An arginine on a loop, beside a cluster of aromatic side chains, marks this site on the bacterial enzyme mycothiol acetyltransferase, the target of a 63-residue minibinder.

Target sequence: MRRAAERWPFLFSDGVQDMKIRPAELRDVPEMSEFLTRLRDMGKRRSPSDADFVRSNYLEDPDRIRCSVAEDANGTVLGFQSLKMATRGNIYDVAPGWGIIGTHIRPEAARQGVGRALFAATLAAAKAAGLAHIDASIAADNPEGLAYYATMGFETYRTPDGLICKRYTV

Starting binder: QRPLTEAEAIRRRRLIRAIEAQFRAQGKPAPENLERMTLRELQRLAREVGAIDYDDGPLGRRP

Co-folded model of the target and the binder:
């Protein structure tokens, strides 16, 4: 049974409670690539997952606003969340000036509050960048992703073929 | 319609290259008409072959 009180005594926690959110760095690329590849192997991702794609798409994209990682007390990356500026002609067909969000969680770290902690940092970055809205373009057959963004306060606003797109109003 | 900006042209070219790479990874020849496709046609094709990163939430994205 978990002791109720870091106040009475509030001196212990588990590793998830010690989770740190920070900007992604180039040294994170191998670990990001590793668990994205595991997600592809599980049938949960079709997109490229190699280190070159990870570096170019999440860290060195000229439209990047912020890419945050969540790491545990041992320094293991539990997940990451990307925020980009939507520019004219962007490949996601998002209104220019909106944000474009992507969320990726290590399979064994699912349902441990990682996505909520990441979103706090992403929302702060969206506010600092002056965004009015953030797009999440979610595969229509991804019920876990659809539920996550609904829980974060995103609302469906368009449904192009194979996608359900939700927006967060900042 | 105005011409594409330099940045828009770069993004379109990257999308075409991503589509070509995905066909190659699947052991298939890429369509030769990619340069004639509209951006929306390219985006639809990219989604169908898994050439761009779509948001998949905490448990990963599925096609």

All structures and outcomes here are computed, not measured. Each design mutates the template, the best binder so far, and is compared with it.

## Position 11

Binder R11, in the first helix, forms a salt bridge with target D63 and a hydrogen bond with T87. What does R to T at position 11 do?

The design ranks about level, so the template stays. Threonine hydrogen-bonds to the target backbone at G89 and N90, perhaps offsetting the lost contacts.

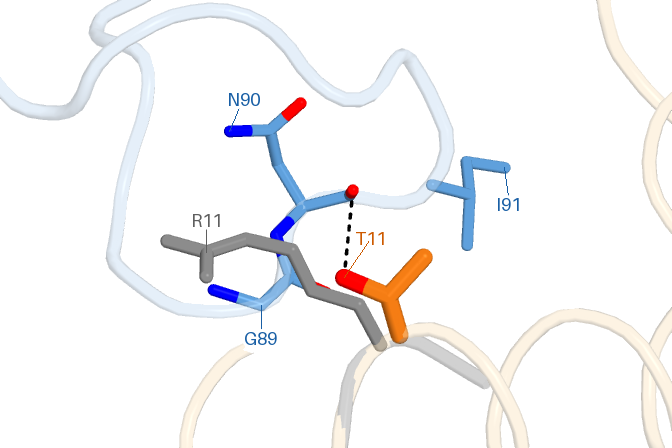
R to T at position 11, with the old side chain gray, the new one orange, and target G89, N90 and I91 blue. These views use one predicted model apiece and draw its polar contacts as dashes; the text follows the consensus of the predictions, so the two can differ.

## Position 61

Binder R61, in the tail, only grazes target G43. How does R to A at position 61 fare?

It comes out behind in the prediction. No reliable binding arrangement emerges, and arginine's faint contact does not explain the loss.

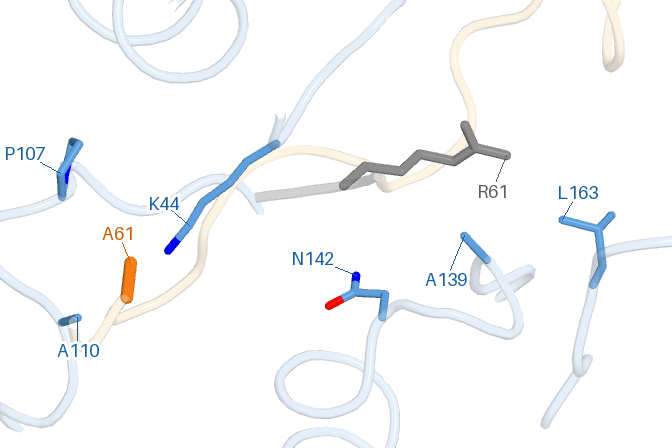
R to A at position 61, overlaid on the template's pose near target K44, P107 and N142.

## Positions 53 and 61

Binder D53 pairs with target R45, rests against F53, and hydrogen-bonds to Y58 and H104, while binder R61 skims target G43. What follows from D to Y at position 53 with R to E at position 61?

The pair ranks far lower and cannot be placed with confidence. Losing aspartate's polar network is a plausible cause, though neither mutation is isolated.

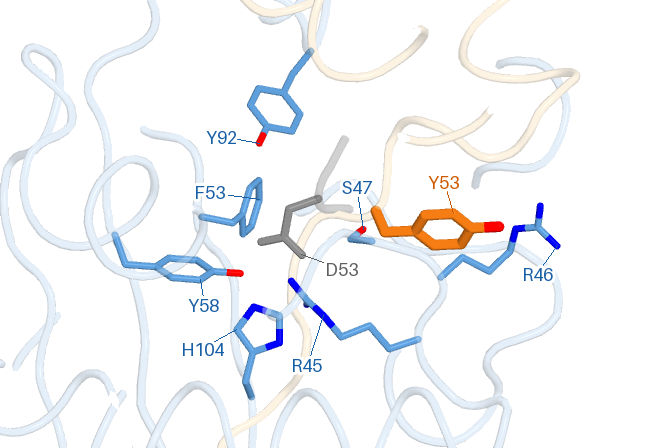
D to Y at position 53, overlaid on the template's pose near target R45, F53, Y58 and H104.

## Position 62

Binder R62 hardly reaches target D141. Does R to I at position 62 matter?

The mutation is computed to be neutral and is not kept. The binder shifts, setting I62 against target P107 and its L59 against target T103 and G145, with no evident net benefit.

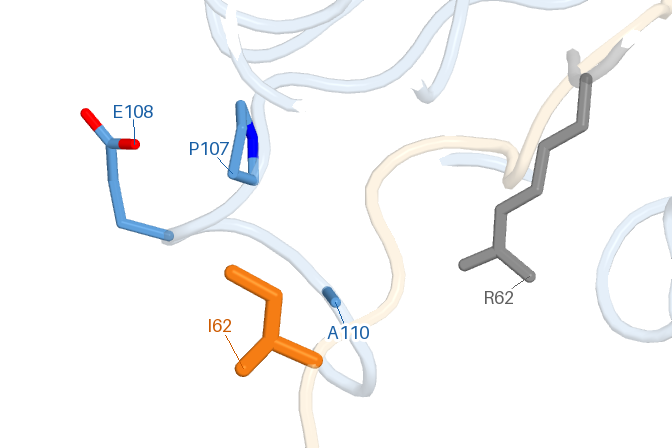
R to I at position 62, with target P107, E108 and A110.

## Position 48

Binder E48, in the second helix, brushes target R46. What happens with E to R at position 48?

This design ranks lower, and its placement is uncertain. A positive charge may be unwelcome near the target's basic K44, R45 and R46.

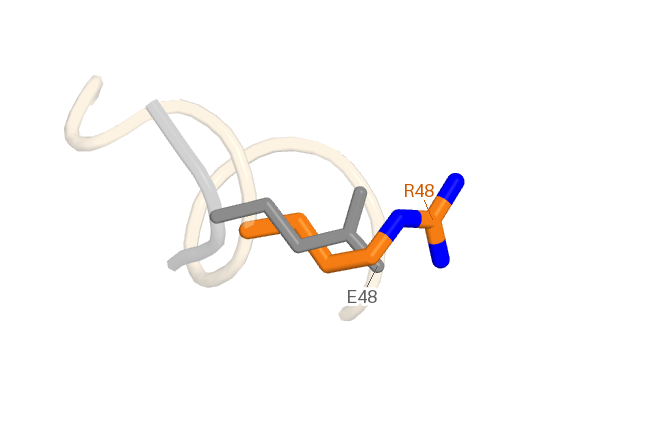
E to R at position 48, with no target residue near enough to draw.

## Position 59

Binder L59 makes glancing contact with target K44. Where does L to M at position 59 rank?

It comes out about even, leaving the template unchanged. Methionine lies against target R46, apparently trading one minor contact for another.

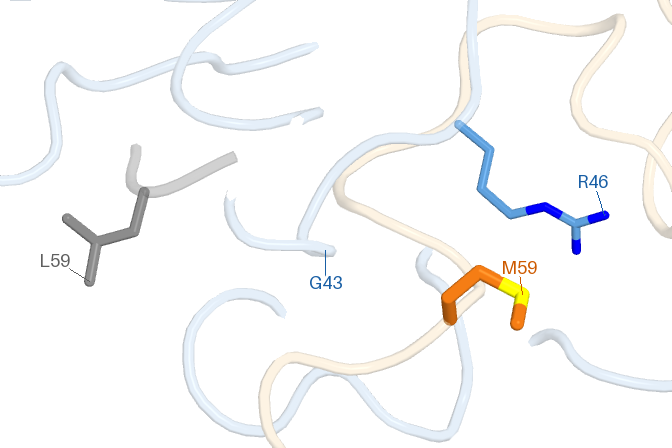
L to M at position 59, with target G43 and R46.

## Position 15

Binder L15, in the first helix, rests on target I91. What is the effect of L to P at position 15?

The mutation is computed to be unfavorable. No dependable pose results; proline, lacking a backbone NH, probably disturbs the helix as well as the hydrophobic contact.

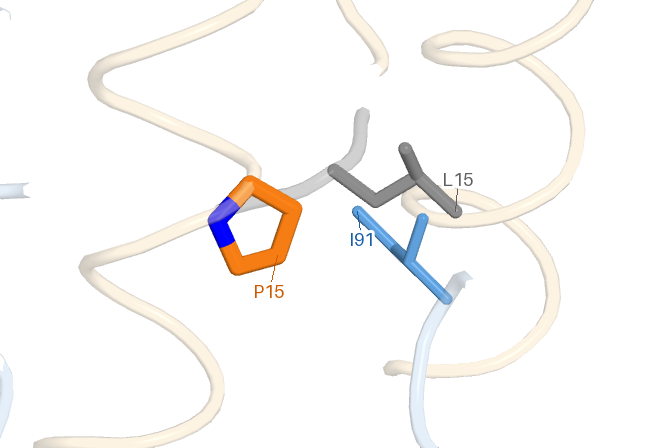
L to P at position 15, with target I91.

## Position 55

Binder D55 hydrogen-bonds to target Y149 and the backbone of T103 and S137. How does D to Q at position 55 compare?

It comes out far ahead in the prediction and becomes the template. Glutamine keeps those bonds, adds others to target N142 and the I101 backbone, and fits against G102, S137 and I138. Its longer, neutral side chain can donate hydrogen bonds, which likely suits these strands better than a partly buried charge.

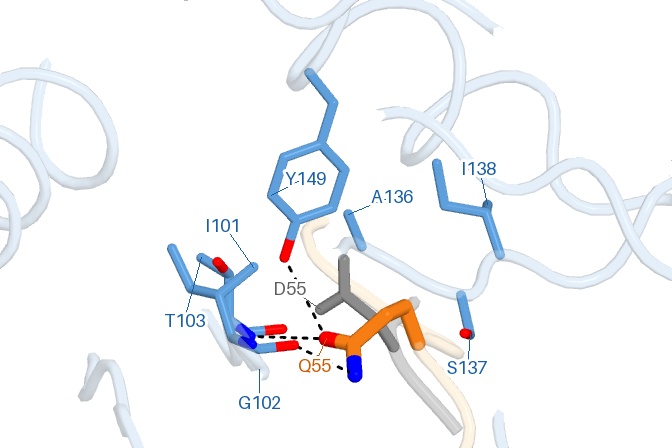
D to Q at position 55, with target I101, T103, S137 and Y149.

## Position 50

Binder G50, just past the second helix, lightly touches target R46, S47 and P48. What comes of G to K at position 50?

The design ranks far lower. Lysine leans on target R46, but the turn may need glycine's small size or backbone freedom.

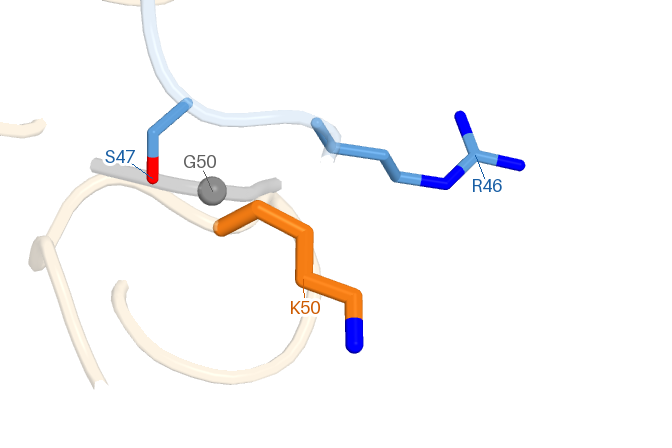
G to K at position 50, with target R46 and S47.

## Positions 50 and 53

Binder G50 skirts target S47, while binder D53 now bonds with target R45, N57 and Y58. What about G to M at position 50 with D to M at position 53?

Together they are computed to be strongly unfavorable. The binder shifts, both methionines meet target I91, and aspartate's polar bonds vanish. Either mutation could be responsible.

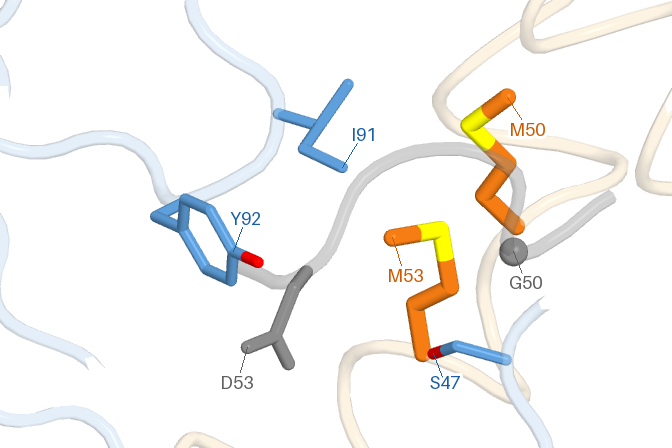
G to M at position 50 and D to M at position 53, with target S47, I91 and Y92.

## Position 57

Binder G57 sits loosely by target T103, N142 and G145. Does G to A at position 57 change anything?

The design ranks higher and becomes the template. A57 forms a backbone-to-backbone hydrogen bond with target K44, and binder P58 moves from target I105 to E144. The methyl group may steer the loop toward a better-fitting shape.

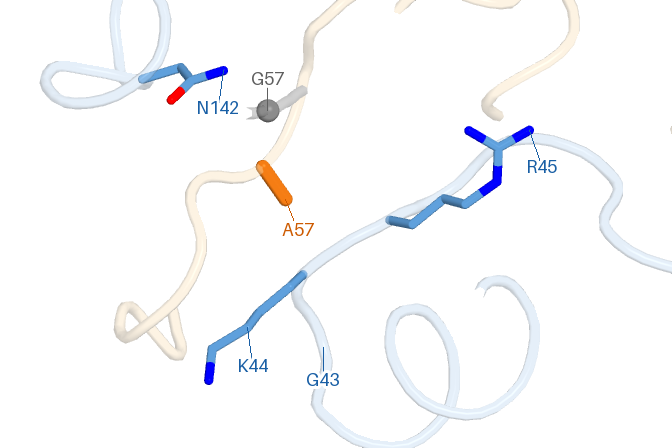
G to A at position 57, with target G43, K44, R45 and N142.

## Positions 53 and 62

Binder D53 engages target R45, F53, N57, Y58 and Y92, whereas binder R62 has no lasting partner. How do D to W at position 53 and R to Y at position 62 fare?

They come out far behind in the prediction. W53 retains only its backbone bond to target Y92, and binder Y62 finds no steady contact. That suggests position 53 as the cause without proving it.

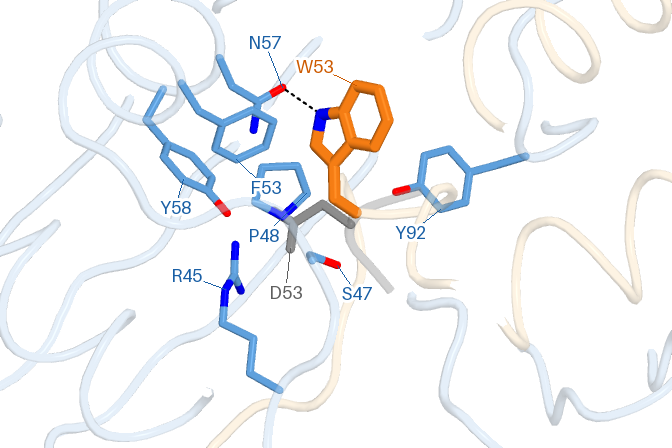
D to W at position 53, with target R45, F53, N57, Y58 and Y92.

## Position 50 again

The backbone of binder G50 now hydrogen-bonds to target S47. What does G to I at position 50 bring?

It is computed to be highly unfavorable. The bond disappears and the binder shifts, with isoleucine against target I91. As with lysine, a side chain seems to disrupt this turn.

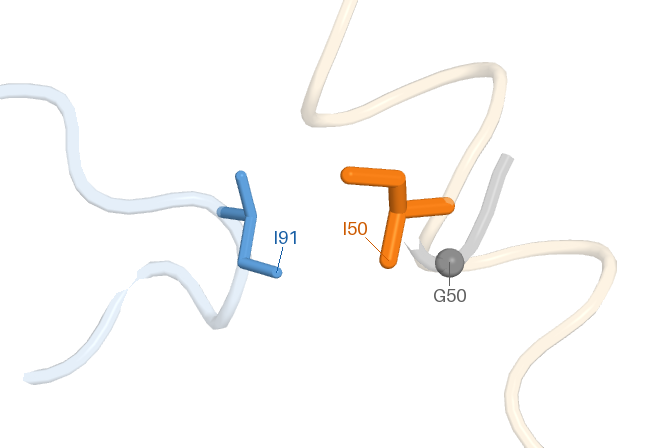
G to I at position 50, with target I91.

## Position 53

Binder D53 holds a salt bridge to target R45 and hydrogen bonds to N57 and Y58. Where does D to H at position 53 land?

It ranks lower. Histidine hydrogen-bonds to target R45, Y58 and H104, but probably cannot replace the negative charge facing that arginine.

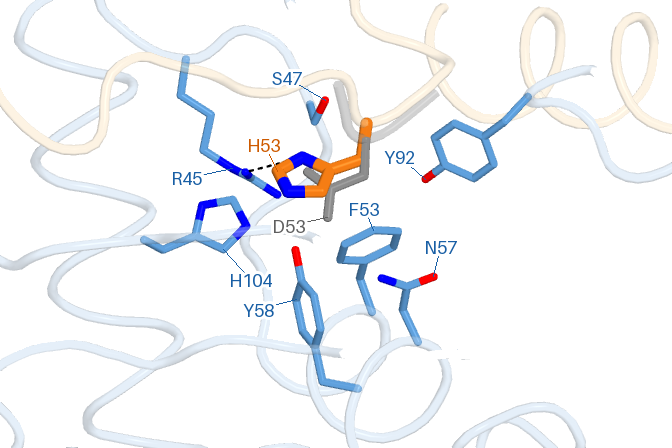
D to H at position 53, with target R45, N57, Y58 and H104.

## Positions 47 and 56

Binder R47 pairs with target D161 and touches G162 and L163; binder D56 hydrogen-bonds to the target's R46 backbone. What results from R to L at position 47 with D to S at position 56?

The pair is computed to be favorable, and both enter the template. Leucine gives up the salt bridge but stays against target G162 and L163, while its backbone bonds to R46. Serine hydrogen-bonds to target R45 and H104 and pairs backbones with T103 and I105. Its small size may let the loop settle along that strand, though the credit cannot be divided.

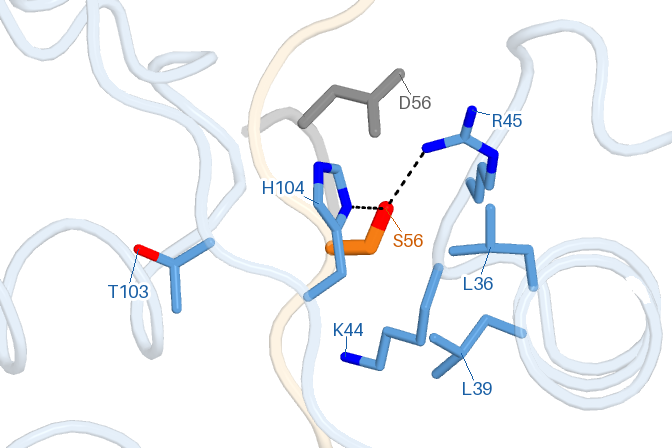
D to S at position 56, with target R45, T103 and H104.

## Positions 7 and 52

Binder A7 touches target R88, and binder I52 nestles against target I91 and Y92, its backbone bonded to S47. What do A to Q at position 7 and I to M at position 52 do?

The design comes out behind in the prediction. Both positions keep their partners, so the contacts leave the drop unexplained.

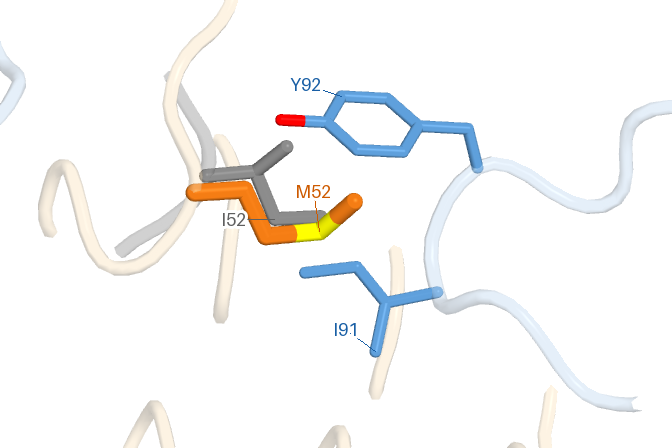
I to M at position 52, with target I91 and Y92.

## What the predictions favor

The best design carries L47, Q55, S56 and A57, and ranks far higher than the start, with a confidently predicted interface.

Final binder: QRPLTEAEAIRRRRLIRAIEAQFRAQGKPAPENLERMTLRELQRLALEVGAIDYQSAPLGRRP

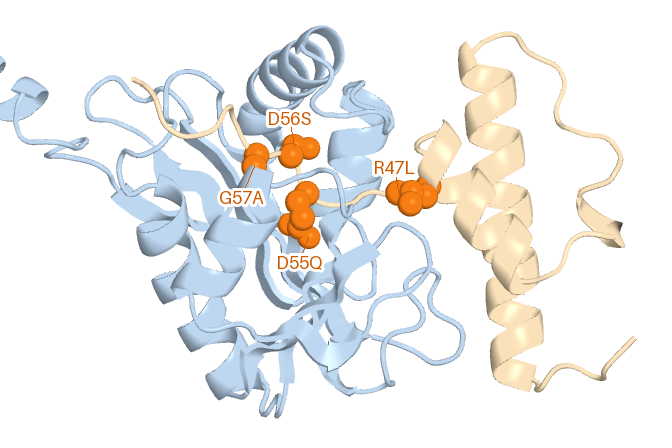
The final complex, with the target pale blue, the binder pale orange, and the mutated side chains as orange spheres.

The predictions favor an interface carried by binder positions 50 to 57. They prefer glycine at 50, aspartate at 53 facing target R45, and glutamine at 55 reaching the target's strand backbone and Y149. Small residues follow: serine at 56, tested only alongside leucine at 47, and alanine at 57. Binder L15, I52 and Y54 supply hydrophobic contact across target I91, Y92 and L163.

The substitutions tried at binder positions 11 and 59, and isoleucine at 62, make little difference. The predictions disfavor bulk at 50, losing the charge at 53, proline at 15, arginine at 48 and alanine at 61.